Mutations in a minibinder against a YkgJ family cysteine cluster protein

The target is a YkgJ family cysteine cluster protein from Myxococcia.

Target sequence: MSVPWFADGLRFACTRCGNCCRGAGSVRVSDAEIVRLSRRLALDDLEFRAMYTRRLRGGDVSLRETREKACVFYDPAVGCRVHSDRPLQCRSWPFWSAVVHSPERWAEEAQNCPGMNRGPRRDAGHIARTAERDGTSMGRTAQGSLRRR

Starting binder sequence: QRRWSPSFQRLARLAEALARARSRAERRRILREVAETDYGFEPESPEEAEAARELFREVRRAVRRRQ

Modelled complex:
Amino acid sequence: MSVPWFADGLRFACTRCGNCCRGAGSVRVSDAEIVRLSRRLALDDLEFRAMYTRRLRGGDVSLRETREKACVFYDPAVGCRVHSDRPLQCRSWPFWSAVVHSPERWAEEAQNCPGMNRGPRRDAGHIARTAERDGTSMGRTAQGSLRRR
Amino acid sequence: QRRWSPSFQRLARLAEALARARSRAERRRILREVAETDYGFEPESPEEAEAARELFREVRRAVRRRQ
Repeated sequence: MSVPWFADGLRFACTRCGNCCRGAGSVRVSDAEIVRLSRRLALDDLEFRAMYTRRLRGGDVSLRETREKACVFYDPAVGCRVHSDRPLQCRSWPFWSAVVHSPERWAEEAQNCPGMNRGPRRDAGHIARTAERDGTSMGRTAQGSLRRR
Repeated sequence: QRRWSPSFQRLARLAEALARARSRAERRRILREVAETDYGFEPESPEEAEAARELFREVRRAVRRRQ
């Protein structure tokens, strides 16, 4: 196995700048994350699904966006209104497989995330494990069943 | 001529039923059916996709009235 380019680790500390909440794309959520978020908001899980989620192609579920194309839970005054209960996709940033794929991709993303290259160093083992399950795709079960049966 | 898929037609009926629902149990049953019907739903045209977005706005309005 070759040594990953991030073998000496990478630094990150979130500054709560909100840029990732306003970026293009989707925020995938699992069933368990929906339950957790609905509890936080004192909503029935089915009401939460109706109010705050949309289905993606392939059956994955994403949080909805505002008219301004920001995550539905982004608030300009405070950032993410549900920060302590963020979905895995948000909690794993910036250690997504696509971002840590190369030093060039890391440097490109660091232009828009002031927390990258600052704060505590995360070791290569932690980075690799995080990238393996970063929440940017929920995957399909190996049993051949649909994700939600 | 415009023709909606069976899944869209079911979603439309469920949205109407949700607006008229009078109990928590009935609302949960309807919302579960919305989620289940949406799971396999693929709009068959751009027109159906736009209509579905409006339909889900109606669903959200009905949920908000109960909050």

All structures and outcomes here are computed predictions, and none comes from an assay.

1. E42M, in a loop of the binder, appears highly detrimental to predicted binding. In the template (the best design so far, here the starting one), E42 forms salt bridges with target R55 and R57. Methionine has a similar reach but no charge, and the variant cannot be placed on the target with confidence. The charge pairing probably helps to anchor the loop.

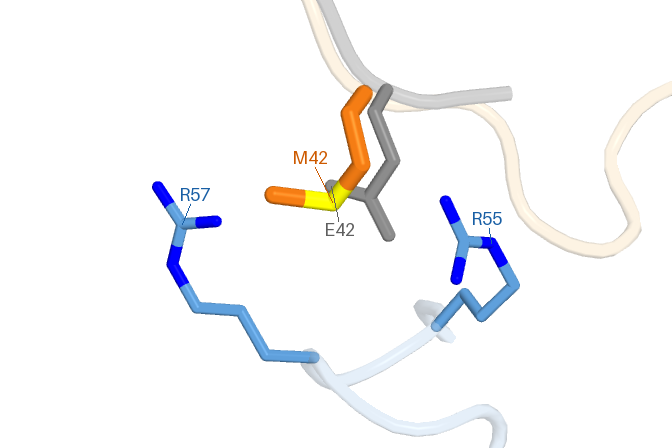
E42M laid onto the template's pose, with the old side chain gray, the new one orange, and target R55 and R57 blue. The close-ups each come from a single predicted structure, whose polar contacts are dashed; the description keeps to bonds found in a majority of the models.

2. Following R60D, in binder helix 3, predicted binding is greatly reduced. R60 lies against target A50 and M51, close to the like charge of target R64. Aspartate might be expected to relieve that repulsion, yet no reliable pose emerges. The packing of the long arginine side chain seems to be worth more than its charge costs.

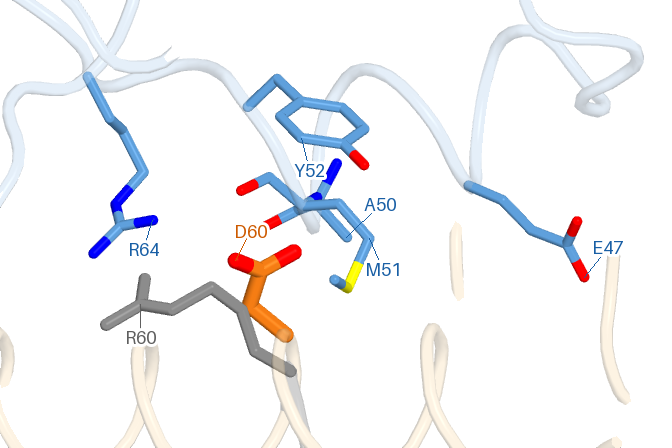
R60D laid onto the template's pose, with target E47, A50, M51, Y52 and R64.

3. In this model, R28A in helix 2 appears to leave the binder far worse at binding the target. R28 forms salt bridges with target D44 and D45 and rests against D44 and L46. With alanine, the binder finds no dependable placement. The starting design may need a polar partner for this acidic patch, which a methyl group cannot supply.

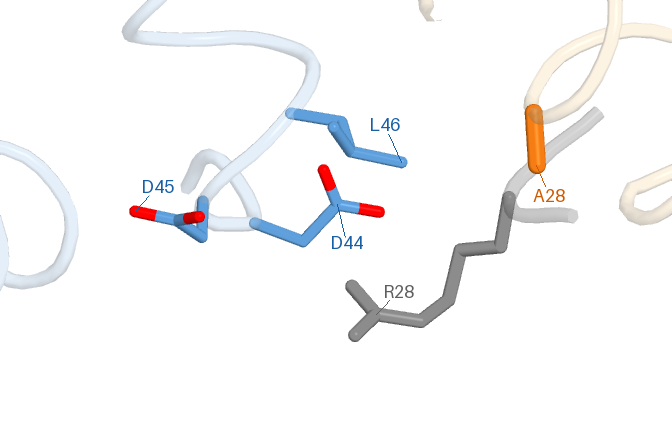
R28A, with target D44, D45 and L46.

4. The D38Y variant, altered in helix 2, is expected to bind much more weakly than the template. Binder D38 holds target R55 through a salt bridge and a backbone hydrogen bond. Tyrosine removes the charge and adds a bulky ring, and the pose becomes uncertain. Either change could be responsible.

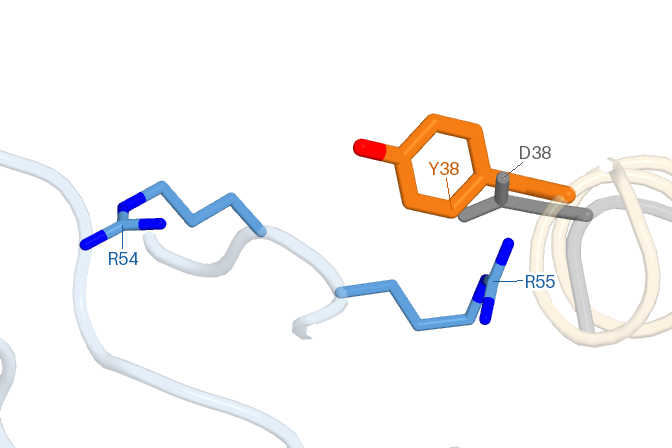
D38Y laid onto the template's pose, with target R54 and R55.

5. For A35V, in helix 2, the prediction is enhanced binding. Alanine has no steady contact with the target, whereas valine packs against target R49 and A50. The pose shifts: binder Y39 gains packing and a hydrogen bond with target R49, binder D38 exchanges its bonds to target R55 for a salt bridge with target R64, and binder R28 no longer rests against target D44. The small branched side chain plausibly fills a gap beside the target helix. This variant becomes the template.

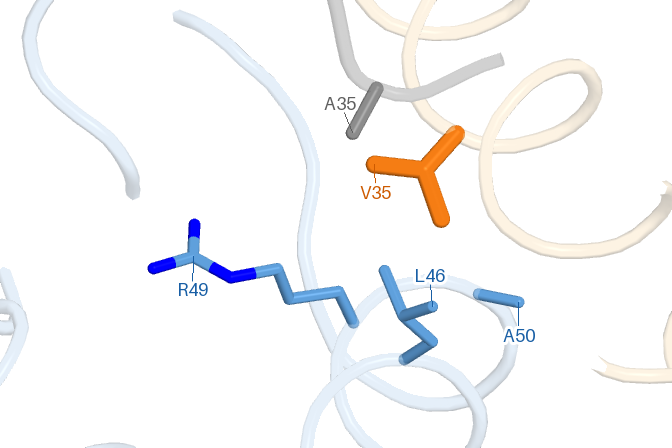
A35V, with target L46, R49 and A50.

6. Relative to the template, V35L gives a poorer predicted binder. Leucine keeps the contact with target R49 but loses A50. Binder Y39 lets go of target R49, and the salt bridge from binder D38 to target R64 disappears. Gains elsewhere, including a salt bridge from binder R24 to target D44, do not compensate. Leucine is probably too long for the space that valine fits.

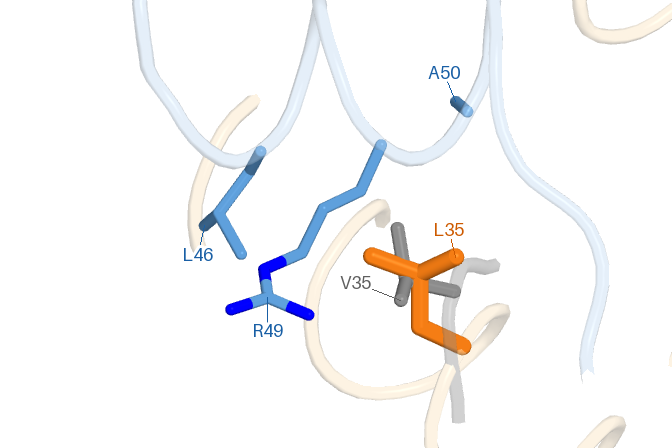
V35L, with target L46, R49 and A50.

7. R64K, in binder helix 3, appears inconsequential for predicted binding. Arginine and lysine both lie against target M51. Each offers a long aliphatic stem with a positive tip, which suggests that this contact has no particular need for the guanidinium group. The template keeps arginine.

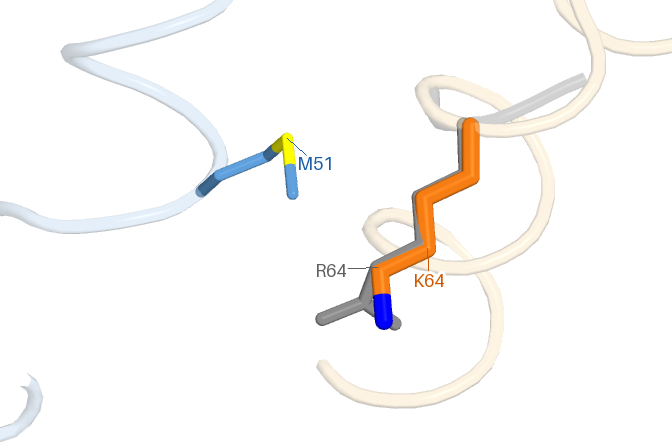
Binder mutation R64K, with target M51.

8. Following V63F, in helix 3, modelled binding falls sharply. Valine sits against target E47 and M51, and phenylalanine keeps both while also reaching target L43. Elsewhere, binder R27 and R28 lose salt bridges to target E47 and D45, respectively, and binder Y39 loses its backbone hydrogen bond to target R55. The ring seems to win its extra contact by disturbing the fit of helix 2.

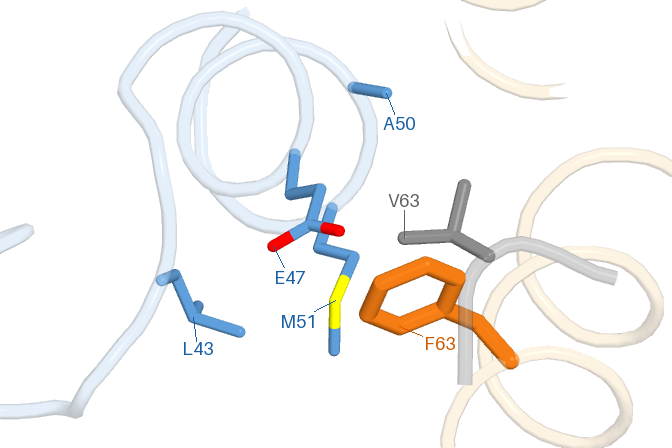
V63F, with target L43, E47, A50 and M51.

9. In this model, Y39L in helix 2 leaves the binder no better or worse at binding. Tyrosine hydrogen-bonds to target R49 and T53 and lies against R49, R54, R55 and V61. Leucine retains only the packing and backbone hydrogen bond with R55. Binder R28 also loses its salt bridge to target D45, but binder R53 settles against target E65, T66 and R67, and some like-charge pairs separate. These changes may offset one another. The template keeps tyrosine.

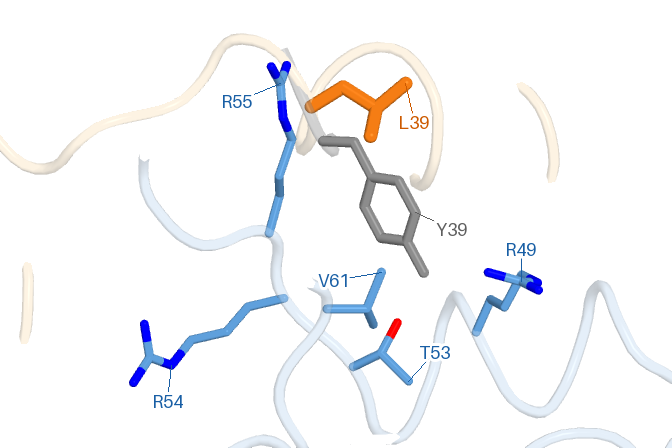
Y39L, with target R49, T53, R54, R55 and V61.

10. The F56L variant, altered in helix 3, is expected to bind on par with the template. Phenylalanine only grazes target R64, and leucine has no steady partner. Binder L31 and R60 gain some packing, while binder D38 and Y39 each lose a polar bond. The ring apparently contributes little in this pose, and the mutation is not carried forward.

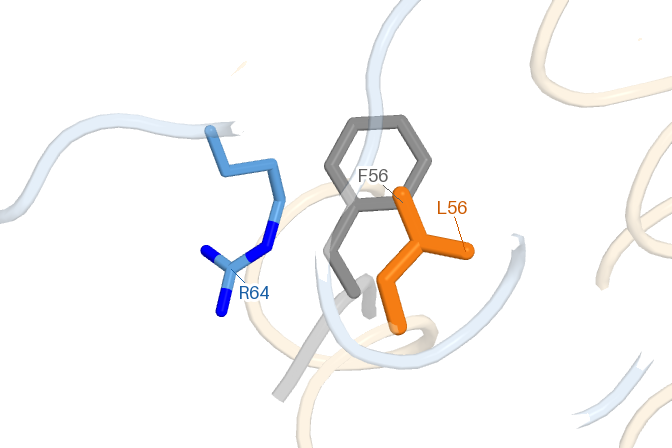
F56L, with target R64.

11. For R28Q, the prediction is essentially unchanged binding. The salt bridges to target D44 and D45 and the packing against L46 give way to a hydrogen bond with D44. A neutral polar group thus seems sufficient here. The contrast with alanine may reflect that polarity, although alanine was tested before A35V shifted the pose. Arginine stays in the template.

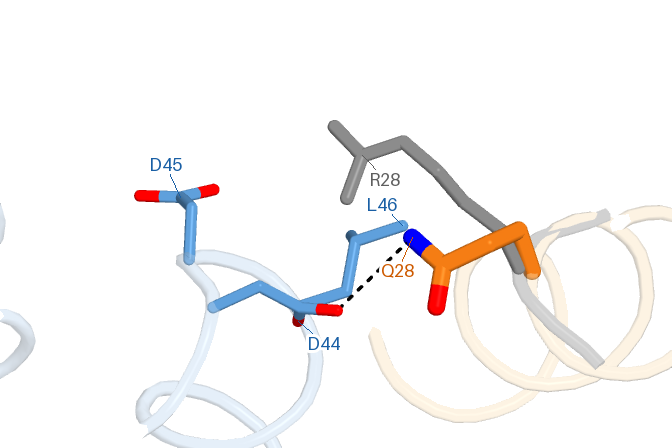
R28Q, with target D44, D45 and L46.

12. Relative to the template, L31Q in helix 2 makes for a poorer predicted binder. Glutamine still lies against target L46, as leucine does, but binder R27 loses its salt bridge to target E47 and binder Y39 its packing against target R49. A polar amide is probably a less suitable neighbour for the hydrophobic L46, even though the contact persists.

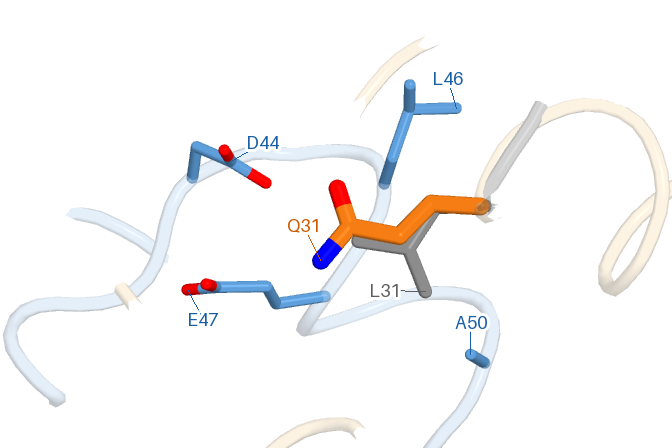
L31Q, with target D44, L46, E47 and A50.

13. V35E appears severely detrimental to predicted binding. Glutamate replaces the packing against target R49 and A50 with salt bridges to target R49 and R55. The pose shifts, and binder Y39 loses its hold on target R49 and its hydrogen bond to T53. Taken with alanine and leucine, this suggests that position 35 depends on a close nonpolar fit that complementary charge cannot replace.

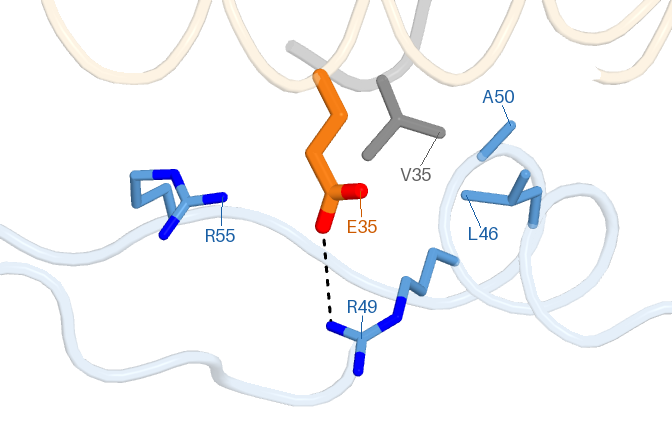
V35E, with target L46, R49, A50 and R55.

14. Following V34I, in helix 2, predicted binding is enhanced. Both side chains only brush target A50, so the local contact does not explain the gain. Farther away, binder R53 comes to lie against target E65, T66 and R67, while binder R28 gives up target D45 and L46, and binder Y39 its packing against target R49. The added carbon may adjust how the binder's helices sit together. This variant becomes the template, carrying V34I alongside A35V.

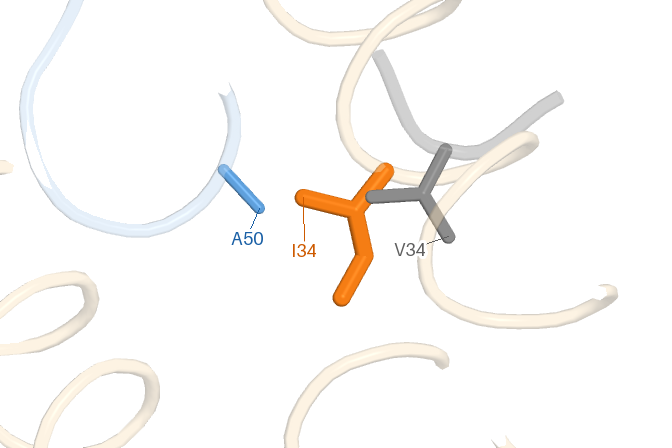
V34I, with target A50.

15. In this model, R66H at the end of helix 3 appears to leave binding neither stronger nor weaker. Arginine makes only glancing contact with target A42, and histidine makes no lasting contact. The position seems too peripheral for the exchange to matter, and the template is unchanged.

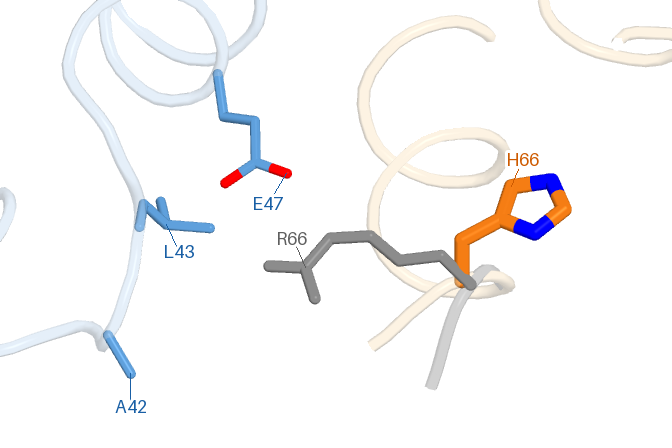
R66H, with target A42, L43 and E47.

16. The I34L variant is predicted to bind far more weakly than the template. Leucine skims target A50 much as isoleucine does, but binder R53 loses its packing against target E65, T66 and K69. Binder R60 also approaches the like charge of target R64, and a new salt bridge from binder E50 to target R67 does not make up the loss. Because the two side chains are isomers, shape is the likely cause, perhaps acting through the placement of helix 3.

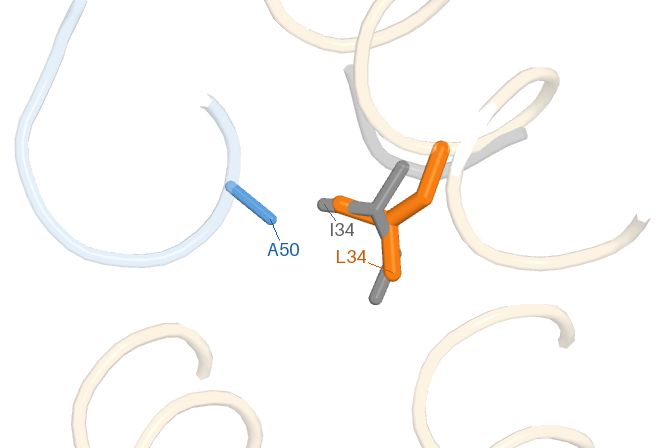
I34L, with target A50.

17. For R28N, the prediction is no appreciable effect on binding. In this template R28 forms a salt bridge with target D44 alone, and the shorter asparagine only just reaches D44 and L46. As with glutamine, the charge seems dispensable in a design that carries V35. The mutation is not adopted.

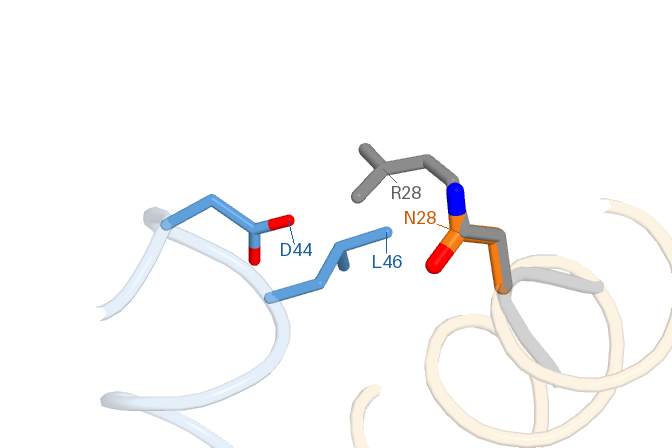
R28N, with target D44 and L46.

18. Relative to the template, R32W in helix 2 gives a much poorer predicted binder. Both side chains rest against target L46, and the only contact lost is between binder R60 and target V72. The rigid indole may fit less readily than flexible arginine, but the contacts do not account for so large a decline. The template keeps arginine.

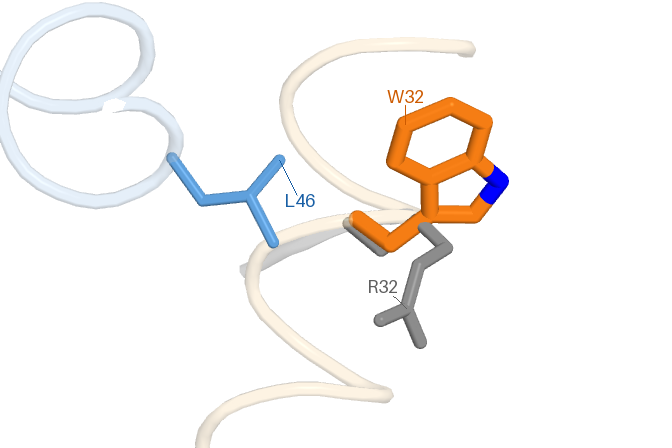
R32W, with target L46.

The best design overall carries V34I and A35V and is predicted to bind far better than the starting design.

Final binder sequence: QRRWSPSFQRLARLAEALARARSRAERRRILREIVETDYGFEPESPEEAEAARELFREVRRAVRRRQ

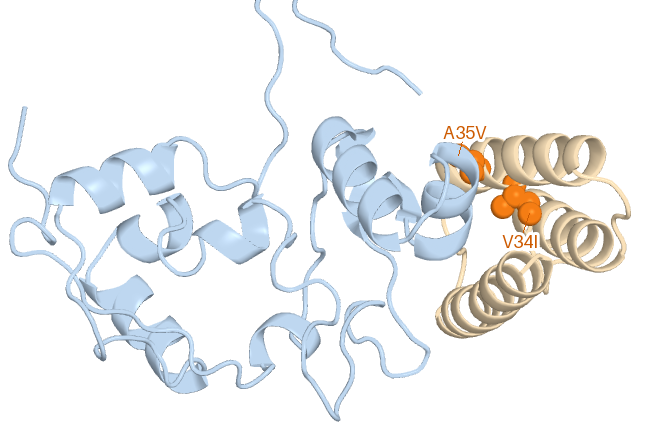
The whole final complex, with the target pale blue, the binder pale orange, and the side chains changed by V34I and A35V as orange spheres.

The predictions favor a binder that fits closely against the target helix running from L46 to Y52. On binder helix 2, this means valine at 35 against target R49 and A50, a hydrophobic leucine at 31, and isoleucine at 34, whose effect seems indirect. On helix 3, it means a compact valine at 63 against target E47 and M51, and a long arginine at 60 along target M51, Y52 and V72.

Around this core, the predictions favor acidic residues at binder positions 38 and 42, which finally pair with target R64 and R57, although each was tested only in the starting design. Packing of binder R53 along the target loop at E65 to R67 accompanies the best design but is not tested directly. There is more latitude at binder position 28, which accepts neutral polar side chains in designs carrying V35, and the binder mutations Y39L, F56L, R64K and R66H each make little difference.

The changes the predictions disfavor are large aromatics at binder positions 32, 38 and 63, a longer or acidic side chain at 35, leucine at 34, a polar amide at 31, loss of the charge at 42, aspartate at 60 and, at least in the starting design, alanine at 28. An added contact or salt bridge is no guarantee of better predicted binding when it costs the fit of the surrounding interface.